# Fitting an antibody to a helical surface of SepF

A phenylalanine projects from a helix of the archaeal cell division protein SepF, with a glutamate on either side of it in the sequence. An antibody Fv that covers this site must accommodate a hydrophobic ring in charged surroundings.

Target sequence: MGLFGKKKHDPILAGEGWVEDYGQKKDGRPVFKIYKLSEVDQVAEVLDFVVKGNIAIVNYSPLKFRNEFELKYAVSKFKRGIEGRGDIAALKGNYLVITGRGAVIARNPKTP

Starting Fv: VH: EVQLVESGGGLVQPGGSLRLSCAASGYTSSTYLIHWVRQAPGKGLEWIGGIFIEDGYLIFSPKFKGRFTISADTSKNTAYLQMNSLRAEDTAVYYCARYVGSGSKYYWGQGTLVTVSS VL: DIQMTQSPSSLSASVGDRVTITCRASSSISSGNLHWYQQKPGKAPKLLIYSASSLQSGVPSRFSGSRSGTDFTLTISSLQPEDFATYYCQQNYSDLTFGQGTKVEIK

Folding the sequences together gives this model.
Amino acid sequence: MGLFGKKKHDPILAGEGWVEDYGQKKDGRPVFKIYKLSEVDQVAEVLDFVVKGNIAIVNYSPLKFRNEFELKYAVSKFKRGIEGRGDIAALKGNYLVITGRGAVIARNPKTP
Amino acid sequence: EVQLVESGGGLVQPGGSLRLSCAASGYTSSTYLIHWVRQAPGKGLEWIGGIFIEDGYLIFSPKFKGRFTISADTSKNTAYLQMNSLRAEDTAVYYCARYVGSGSKYYWGQGTLVTVSS
Amino acid sequence: DIQMTQSPSSLSASVGDRVTITCRASSSISSGNLHWYQQKPGKAPKLLIYSASSLQSGVPSRFSGSRSGTDFTLTISSLQPEDFATYYCQQNYSDLTFGQGTKVEIK
């Protein structure tokens, strides 16, 4: 259907239809997406996203709070899923950055 | 709803081997974490290790690796504890416990007794 | 490795008494990784409290759990005859570790 009249409303800021499409850039640039990891079953969804060349930022606080074995398992599945094709790094605040092909996570060298 | 049945316990001589089974029912979730825990007579609970049934991902207590191995048959929703070179101190009730992420809970079986005696 | 030091190892109490059992973790763990169990002779452990303070369904409200830093506490507000049992704390951080147990006996 036609364009919606959205007064006092910025579609990009408000998450409207084309902001919903904002997560899928049509010009071939990689997309960043933030995930909240509440279940190990979500690993497959995140892997599907990153193997397309995109970048996932994963908050794993819910899983860590509940069971550290589940977190270890999820991380194991991420590492196996991107093996040879991507990269994974932990960030402060219980985040993982996970990439597919074409992106590498630069790390500061350790002081000798 | 979630039920666990251990089996395979019994009397075995020192140096012998025994395989315990833990059959789980009532679930189709891909994330099953089954632990093996034992309790010697009059003693506390001692963790042996665990397995995610979906793909066999193992977490082992350092104390038991080598003599004990854990495996799973995904099609039967069953975890196994293989015990080799058994000793008298391995006499215990062996429990399996299933972790279910929803609700952060562990469900326990009734246990199976293993007696290692000449 | 996370070690759980449970105290006391045993206690004697009368029906109606307030009973307090403590587990100290060797390092900080989240509340979601700490659970309390009751075990009677010949029976499997029964979950009482999960995630440090959440009461399991079907468990009487006289049981409660709390935390102060690395100290986790199970409290029975008014001991009943069916509460004479052994109690364990359990953590599931990097390893699965149980406290050594607290036997609650009739005085």
């Amino acid at each position: 259907m036609g364009l919606f009249g959205k007064k006092k409303h910025d579609p990009i800021l408000a998450g409207e239809g084309w902001v919903e499409d904002y997560g899928q850039k049509k010009d071939g640039r990689p997309v960043f997406k933030i995930y909240k990891l509440s279940e190990v079953d979500q690993v497959a969804e995140v892997l599907d996203f990153v193997v397309k060349g995109n970048i996932a930022i994963v908050n794993y606080s819910p899983l860590k709070f509940r069971n550290e074995f589940e977190l270890k398992y999820a991380v194991s599945k991420f590492k196996r899923g991107i093996e040879g094709r991507g990269d994974i790094a932990a960030l402060k605040g219980n985040y993982l950055v996970i990439t597919g092909r074409g992106a590498v996570i630069a790390r500061n060298p350790k002081t000798p | 709803e979630v039920q666990l049945v251990e089996s395979g316990g019994g009397l075995v001589q020192p140096g012998g081997s025994l395989r315990l089974s833990c059959a789980a029912s009532g679930y189709t979730s891909s994330t099953y974490l089954i632990h093996w825990v034992r309790q010697a007579p009059g003693k506390g609970l001692e963790w042996i290790g665990g397995i995610f049934i979906e793909d066999g991902y193992l977490i082992f207590s350092p104390k038991f690796k080598g003599r004990f191995t854990i495996s799973a048959d995904t099609s039967k929703n069953t975890a196994y504890l293989q015990m080799n070179s058994l000793r008298a101190e391995d006499t215990a009730v062996y429990y399996c416990a299933r972790y279910v992420g929803s609700g952060s809970k562990y469900y326990w079986g009734q246990g199976t007794l293993v007696t290692v005696s000449s | 490795d996370i070690q759980m030091t449970q105290s006391p190892s045993s206690l004697s109490a009368s029906v109606g008494d307030r009973v307090t059992i403590t587990c100290r973790a060797s390092s900080s763990i989240s509340s979601g990784n700490l659970h309390w169990y009751q075990q009677k002779p010949g029976k499997a452990p029964k979950l009482l409290i999960y995630s440090a303070s959440s009461l399991q369904s079907g468990v009487p409200s006289r049981f409660s759990g709390s935390r102060s830093g690395t100290d986790f506490t199970l409290t029975i507000s008014s001991l009943q005859p069916e509460d004479f049992a052994t109690y364990y704390c359990q953590q599931n951080y990097s390893d699965l570790t149980f406290g050594q147990g607290t036997k609650v006996e009739i005085k």

All structures and binding effects described here are predicted by computation, not measured. Antibody residues carry H: (heavy) or L: (light) and are numbered sequentially along each chain; target residues have no prefix.

Initially, Phe69 lies among side chains from both antibody chains. CDR-H2 faces Tyr73, Lys77 and Arg80, CDR-H3 meets Arg66, and the light chain follows Lys64 to Lys72. Each step modifies the current lead, which begins as the starting Fv.

## Step 1

For the variant with L:Asn33→Gln and L:Tyr93→Ser, we'd expect stronger binding than the starting Fv's. In CDR-L1, the longer amide keeps its hydrogen bond to the Lys64 backbone and bonds to the side chain of Glu68 instead of its backbone. In CDR-L3, serine gives up the ring's packing on Glu68, perhaps making room nearby. Both changes are kept.

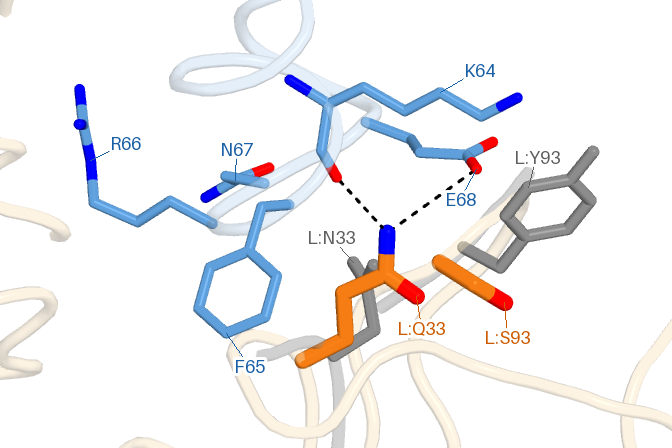
L:Asn33→Gln and L:Tyr93→Ser beside Lys64 to Glu68, with old side chains gray, new ones orange and target residues blue. In every panel, a dashed line is a polar contact in that particular model; only those that persist from model to model count as bonds in the text.

## Step 2

If H:Tyr99→Asn with L:Asn92→Ser is tested, it should come out behind the current lead. H:Asn99 hydrogen-bonds to Glu70 but lacks the tyrosine's bond to Arg66 and its packing against Asn67 and Glu70. L:Ser92 loses the bond to the Arg66 backbone and only grazes Phe69. Shorter reach may explain the setback, and the pair is dropped.

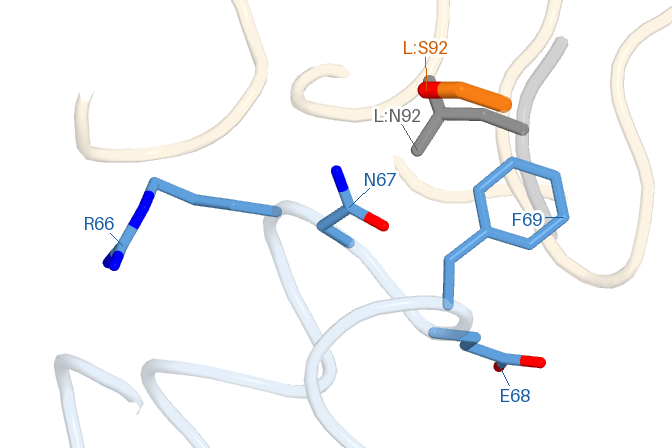
L:Asn92→Ser beside Arg66 to Phe69.

## Step 3

The combination of H:Ser104→Asn, L:Asp95→Ser and L:Leu96→Met is predicted to leave the antibody better able to bind. H:Asn104 still rests against Arg66, and L:Met96 against Phe69. Removing a negative charge near Glu68 and Glu70 may help, but the largely unchanged contacts single out no cause. All three changes carry forward.

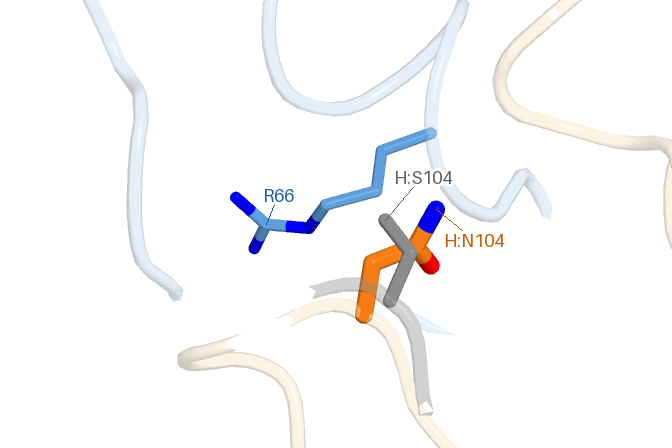
H:Ser104→Asn beside Arg66.

## Step 4

With H:Asp55→Tyr, L:Ser93→Val and L:Ser94→Thr, predicted binding deteriorates sharply relative to the current lead. H:Tyr55 lies against Tyr73 and Lys77, but a neutral ring cannot replace the aspartate's salt bridge to Arg80. CDR-L3 gains contact with Glu68 while losing its bond to Lys72 and its packing around Phe69. Either region could be responsible, and the lead stands.

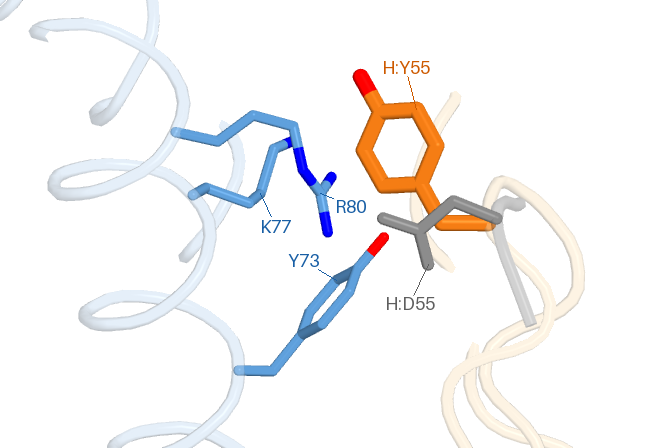
H:Asp55→Tyr with Tyr73, Lys77 and Arg80.

## Step 5

For H:Tyr32→Lys with H:Ile53→Leu, we'd expect binding on par with the current lead's. Neither position touches the target consistently, before or after, which may explain the tolerance. Neighboring H:Glu54 loses its bonds to Tyr73 and Lys77, possibly offset by new contacts from H:Thr31 and H:Ile59. The pair is not adopted.

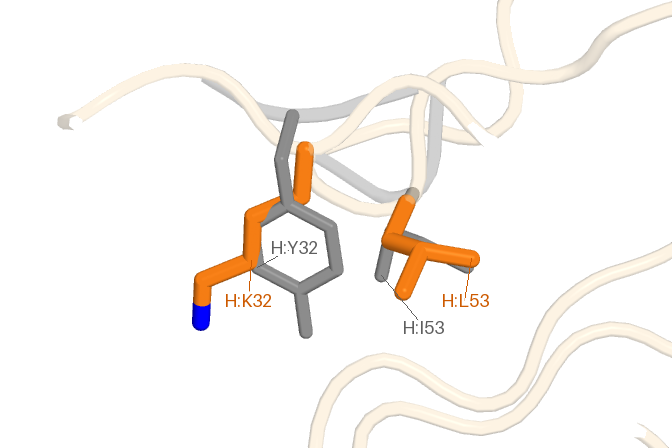
H:Tyr32→Lys and H:Ile53→Leu, with no target residue near enough to draw.

## Step 6

If tested, H:Leu33→Phe with H:Tyr57→Ile should fall far behind the current lead. H:Phe33 meets Tyr73, whereas the leucine met Phe69. H:Ile57 keeps Tyr73 and reaches Arg80 but leaves Lys72 and Ser76, suggesting that a branched side chain covers this helix less well than tyrosine. Both changes are discarded.

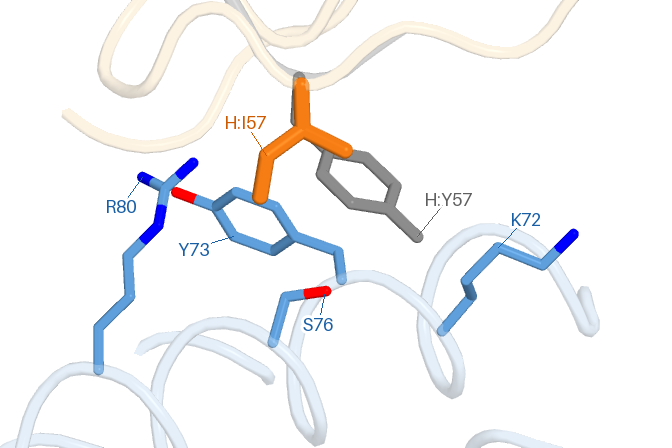
H:Tyr57→Ile with Lys72, Tyr73, Ser76 and Arg80.

## Step 7

Together, H:Phe52→Thr, H:Asp55→Arg and L:Ser93→Asn are expected to leave the antibody much less able to bind. The variant cannot be placed reliably on the target, so its contacts are unknown. In the lead, which is retained, H:Phe52 spans Phe69, Glu70 and Tyr73, and H:Asp55 pairs with Arg80. Removing that ring and reversing that charge are both plausible costs.

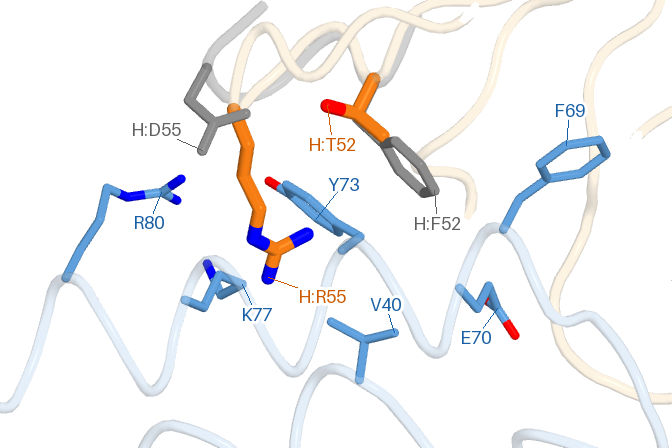
H:Asp55→Arg and H:Phe52→Thr laid onto the earlier design's pose, near Phe69, Tyr73 and Arg80.

## Step 8

With H:Phe52→Trp, H:Ser102→Leu and L:Gly32→Leu, predicted binding remains about the same. Tryptophan keeps Glu70 and Tyr73 but loses Phe69, suggesting that another aromatic ring can serve here. L:Leu32 adds packing against Phe65 and Arg66, while H:Leu102 finds no lasting partner. The current lead is unchanged.

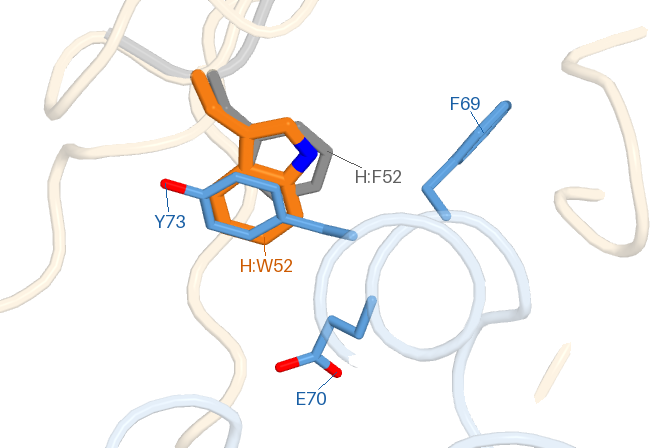
H:Phe52→Trp with Phe69, Glu70 and Tyr73.

## Step 9

For H:Gly101→Tyr, L:Asn92→Ser and L:Ser93→His, we'd expect weaker binding than the current lead's. H:Tyr101 reaches Ser38, Glu39 and Arg66, and L:His93 engages Glu68. However, L:Ser92 and the framework's H:Trp47 no longer pack against Phe69. Gains at the rim may come at the center's expense, and the variant is set aside.

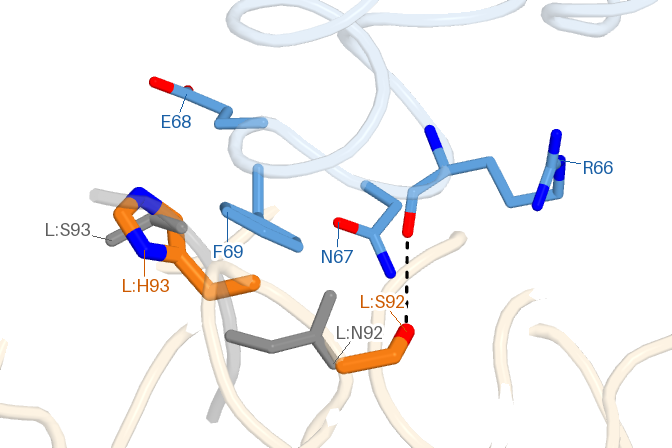
L:Asn92→Ser and L:Ser93→His beside Arg66 to Phe69.

## Step 10

A test of H:Phe52→Leu, H:Tyr99→Gly and H:Ser102→Met should put the variant far behind the current lead. No dependable bound structure emerges. The changes strip away the rings that cover Asn67, Phe69, Glu70 and Tyr73, a likelier cause than replacing H:Ser102, which only brushes Glu39. None is kept.

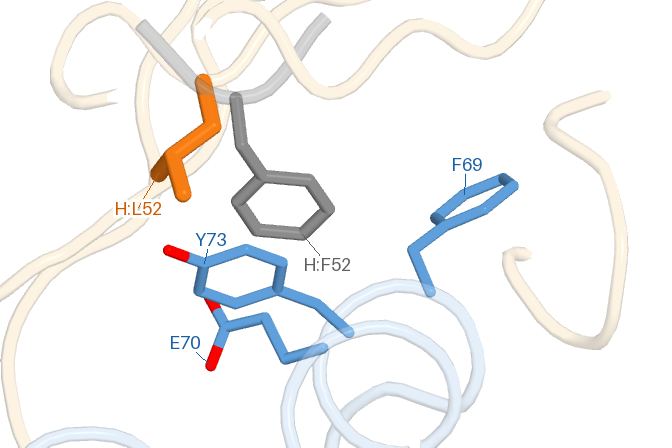
H:Phe52→Leu with Phe69, Glu70 and Tyr73.

## Step 11

The set H:Ile53→Leu, H:Gly103→Ile and L:Asn92→Ala is predicted to make the antibody better able to bind. Neither heavy-chain position makes steady contact, and alanine surrenders the bond to the Arg66 backbone and most contact with Phe69. Elsewhere, L:Ser93 gains a backbone-to-backbone hydrogen bond with Glu68, H:Tyr99 takes over from H:Tyr106 in bonding to Asn67, and L:Gln33 settles against Arg66. The benefit may therefore be indirect, through repositioned loops. This variant becomes the current lead.

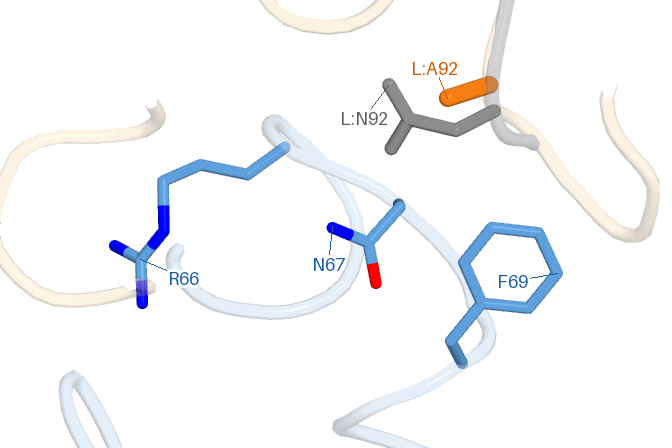
L:Asn92→Ala with Arg66, Asn67 and Phe69.

## Step 12

With H:Tyr57→Ser and L:Ser93→Tyr, predicted binding deteriorates greatly. H:Ser57 still touches Tyr73 but falls short of Ser76. The restored L:Tyr93 packs against Glu68 at the price of the backbone bond, and L:Ser94 loses its own packing there. Too little bulk in one loop or too much in the other could be responsible. The lead stands.

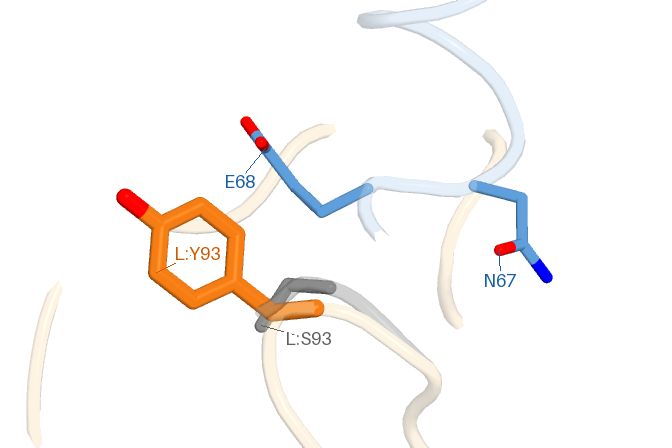
L:Ser93→Tyr beside Asn67 and Glu68.

## Step 13

For H:Asn104→Asp, L:Ala92→Ile and L:Ser93→Ala, we'd expect far weaker binding than the current lead's. Despite its complementary charge, H:Asp104 hardly contacts Arg66. L:Ile92 reaches Phe69, but the backbone bond to Glu68 disappears and H:Tyr99 loses contacts with Asn67 and Glu70. These scattered losses suggest a disturbed fit, and the changes are rejected.

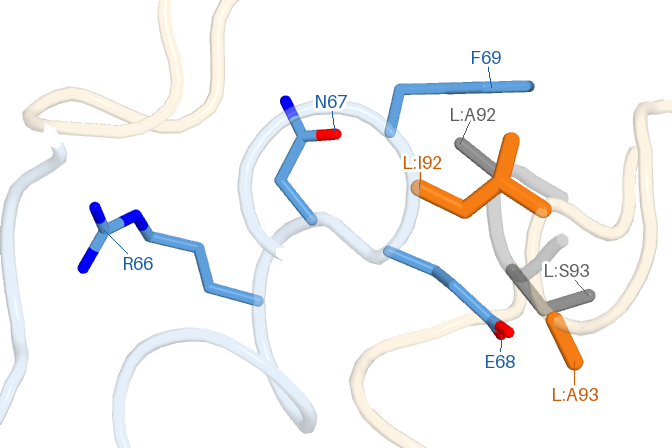
L:Ala92→Ile and L:Ser93→Ala beside Arg66 to Phe69.

## Step 14

If L:Ser31→Leu with L:Gln33→Met is tested, it should trail the current lead. L:Leu31 finds no stable contact. Methionine lies against Phe65 and Glu68 but has no amide to bond to the Lys64 backbone, which suggests that this position benefits from a polar tip. Neither change is retained.

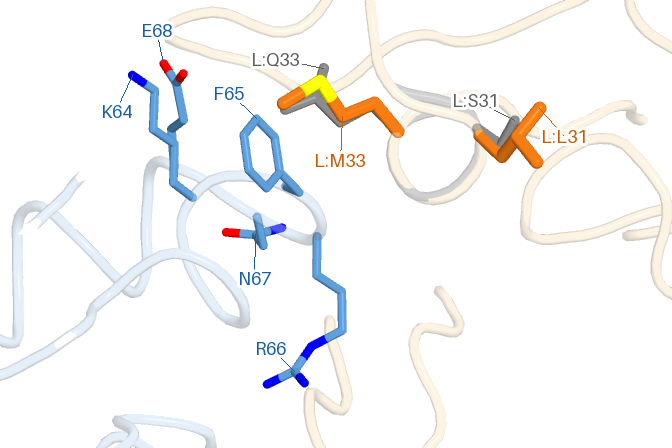
L:Gln33→Met and L:Ser31→Leu beside Lys64 to Glu68.

## Step 15

Combining H:Asp55→Trp and H:Tyr57→Phe is expected to leave the antibody far less able to bind. The new rings pack broadly along the helix from Lys72 to Arg80, but the aspartate's hydrogen bond to Tyr73 and salt bridge to Arg80 vanish. As in step 4, packing seems a poor substitute for charge pairing, though losing the H:Tyr57 hydroxyl may also matter. The lead is unchanged.

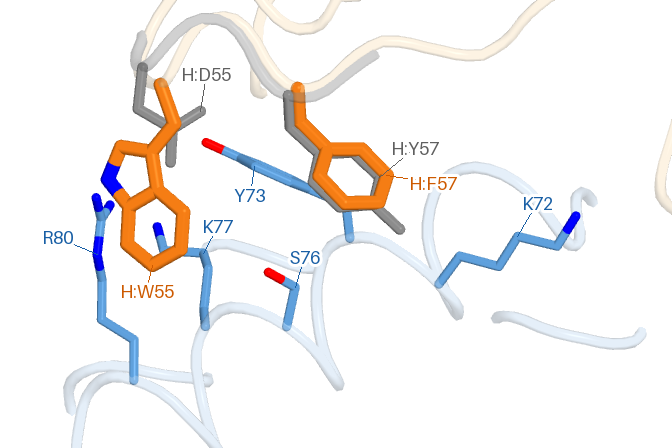
H:Asp55→Trp and H:Tyr57→Phe with Lys72, Tyr73, Ser76, Lys77 and Arg80.

## Step 16

With H:Glu54→Gly, H:Tyr106→Asn and L:Ser95→Ala, predicted binding declines steeply. Glycine forfeits the hydrogen bond to Tyr73 and the salt bridge to Lys77; the other positions have little contact to lose. Those bonds also vanish in step 5 without net penalty, so the cause may include a more flexible loop or the separation of H:Trp47 and H:Phe52 from Phe69. The variant is dropped.

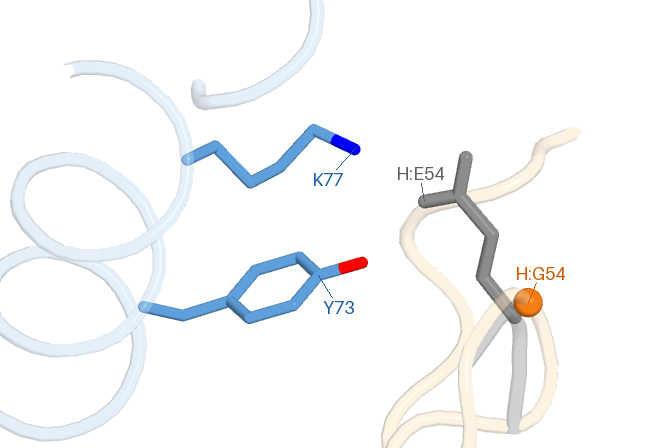
H:Glu54→Gly with Tyr73 and Lys77.

## Step 17

For H:Gly101→Ser with L:Ser94→Pro, we'd expect weaker binding than the current lead's. H:Ser101 hydrogen-bonds to Glu39, Arg66 and Glu70, where glycine offered only a backbone bond to Arg66. Proline, however, scarcely meets Glu68, and L:Ser93 loses its backbone bond there, perhaps because proline constrains the loop. Neither change is kept.

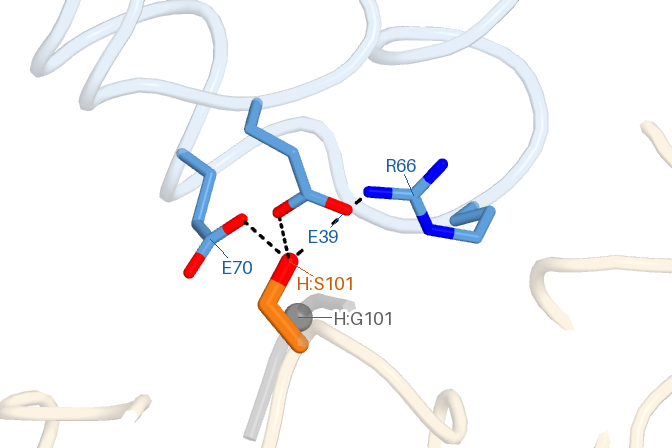
H:Gly101→Ser with Glu39, Arg66 and Glu70.

## The resulting design

The best design is the lead from step 11, with a confidently modelled interface and predicted binding far better than the starting Fv's. It carries H:Ile53→Leu, H:Gly103→Ile, H:Ser104→Asn, L:Asn33→Gln, L:Asn92→Ala, L:Tyr93→Ser, L:Asp95→Ser and L:Leu96→Met.

Final Fv: VH: EVQLVESGGGLVQPGGSLRLSCAASGYTSSTYLIHWVRQAPGKGLEWIGGIFLEDGYLIFSPKFKGRFTISADTSKNTAYLQMNSLRAEDTAVYYCARYVGSINKYYWGQGTLVTVSS VL: DIQMTQSPSSLSASVGDRVTITCRASSSISSGQLHWYQQKPGKAPKLLIYSASSLQSGVPSRFSGSRSGTDFTLTISSLQPEDFATYYCQQASSSMTFGQGTKVEIK

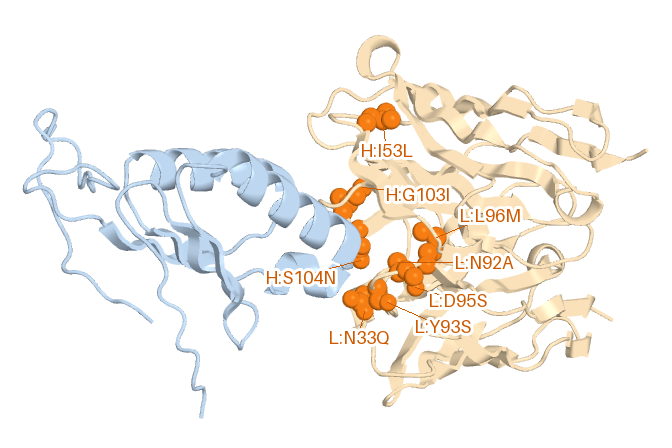
The final complex, with the target pale blue, the antibody pale orange and side chains that differ from the start as orange spheres.

## What this target wants

Because the changes come in groups, individual preferences are inferences. The predictions favor enclosing Phe69 with H:His35, H:Trp47, H:Ile59 and an aromatic ring at H:52. Along the helix, they favor H:Tyr57 against Tyr73 and Ser76, and acidic side chains at H:54 and H:55 facing Lys77 and Arg80. Around Arg66, Asn67 and Glu70, they favor H:Tyr99, glycine at H:101 and a neutral polar residue at H:104.

In the light chain, the predictions favor an amide at L:33 for the Lys64 backbone, and small residues at L:92 to L:94 that let the loop's backbone meet Glu68. They argue against stripping the rings from H:52, H:57 or H:99, trading the H:Asp55 charge for bulk, and crowding or stiffening CDR-L3. Extra peripheral contacts are not expected to help when they disturb these central ones.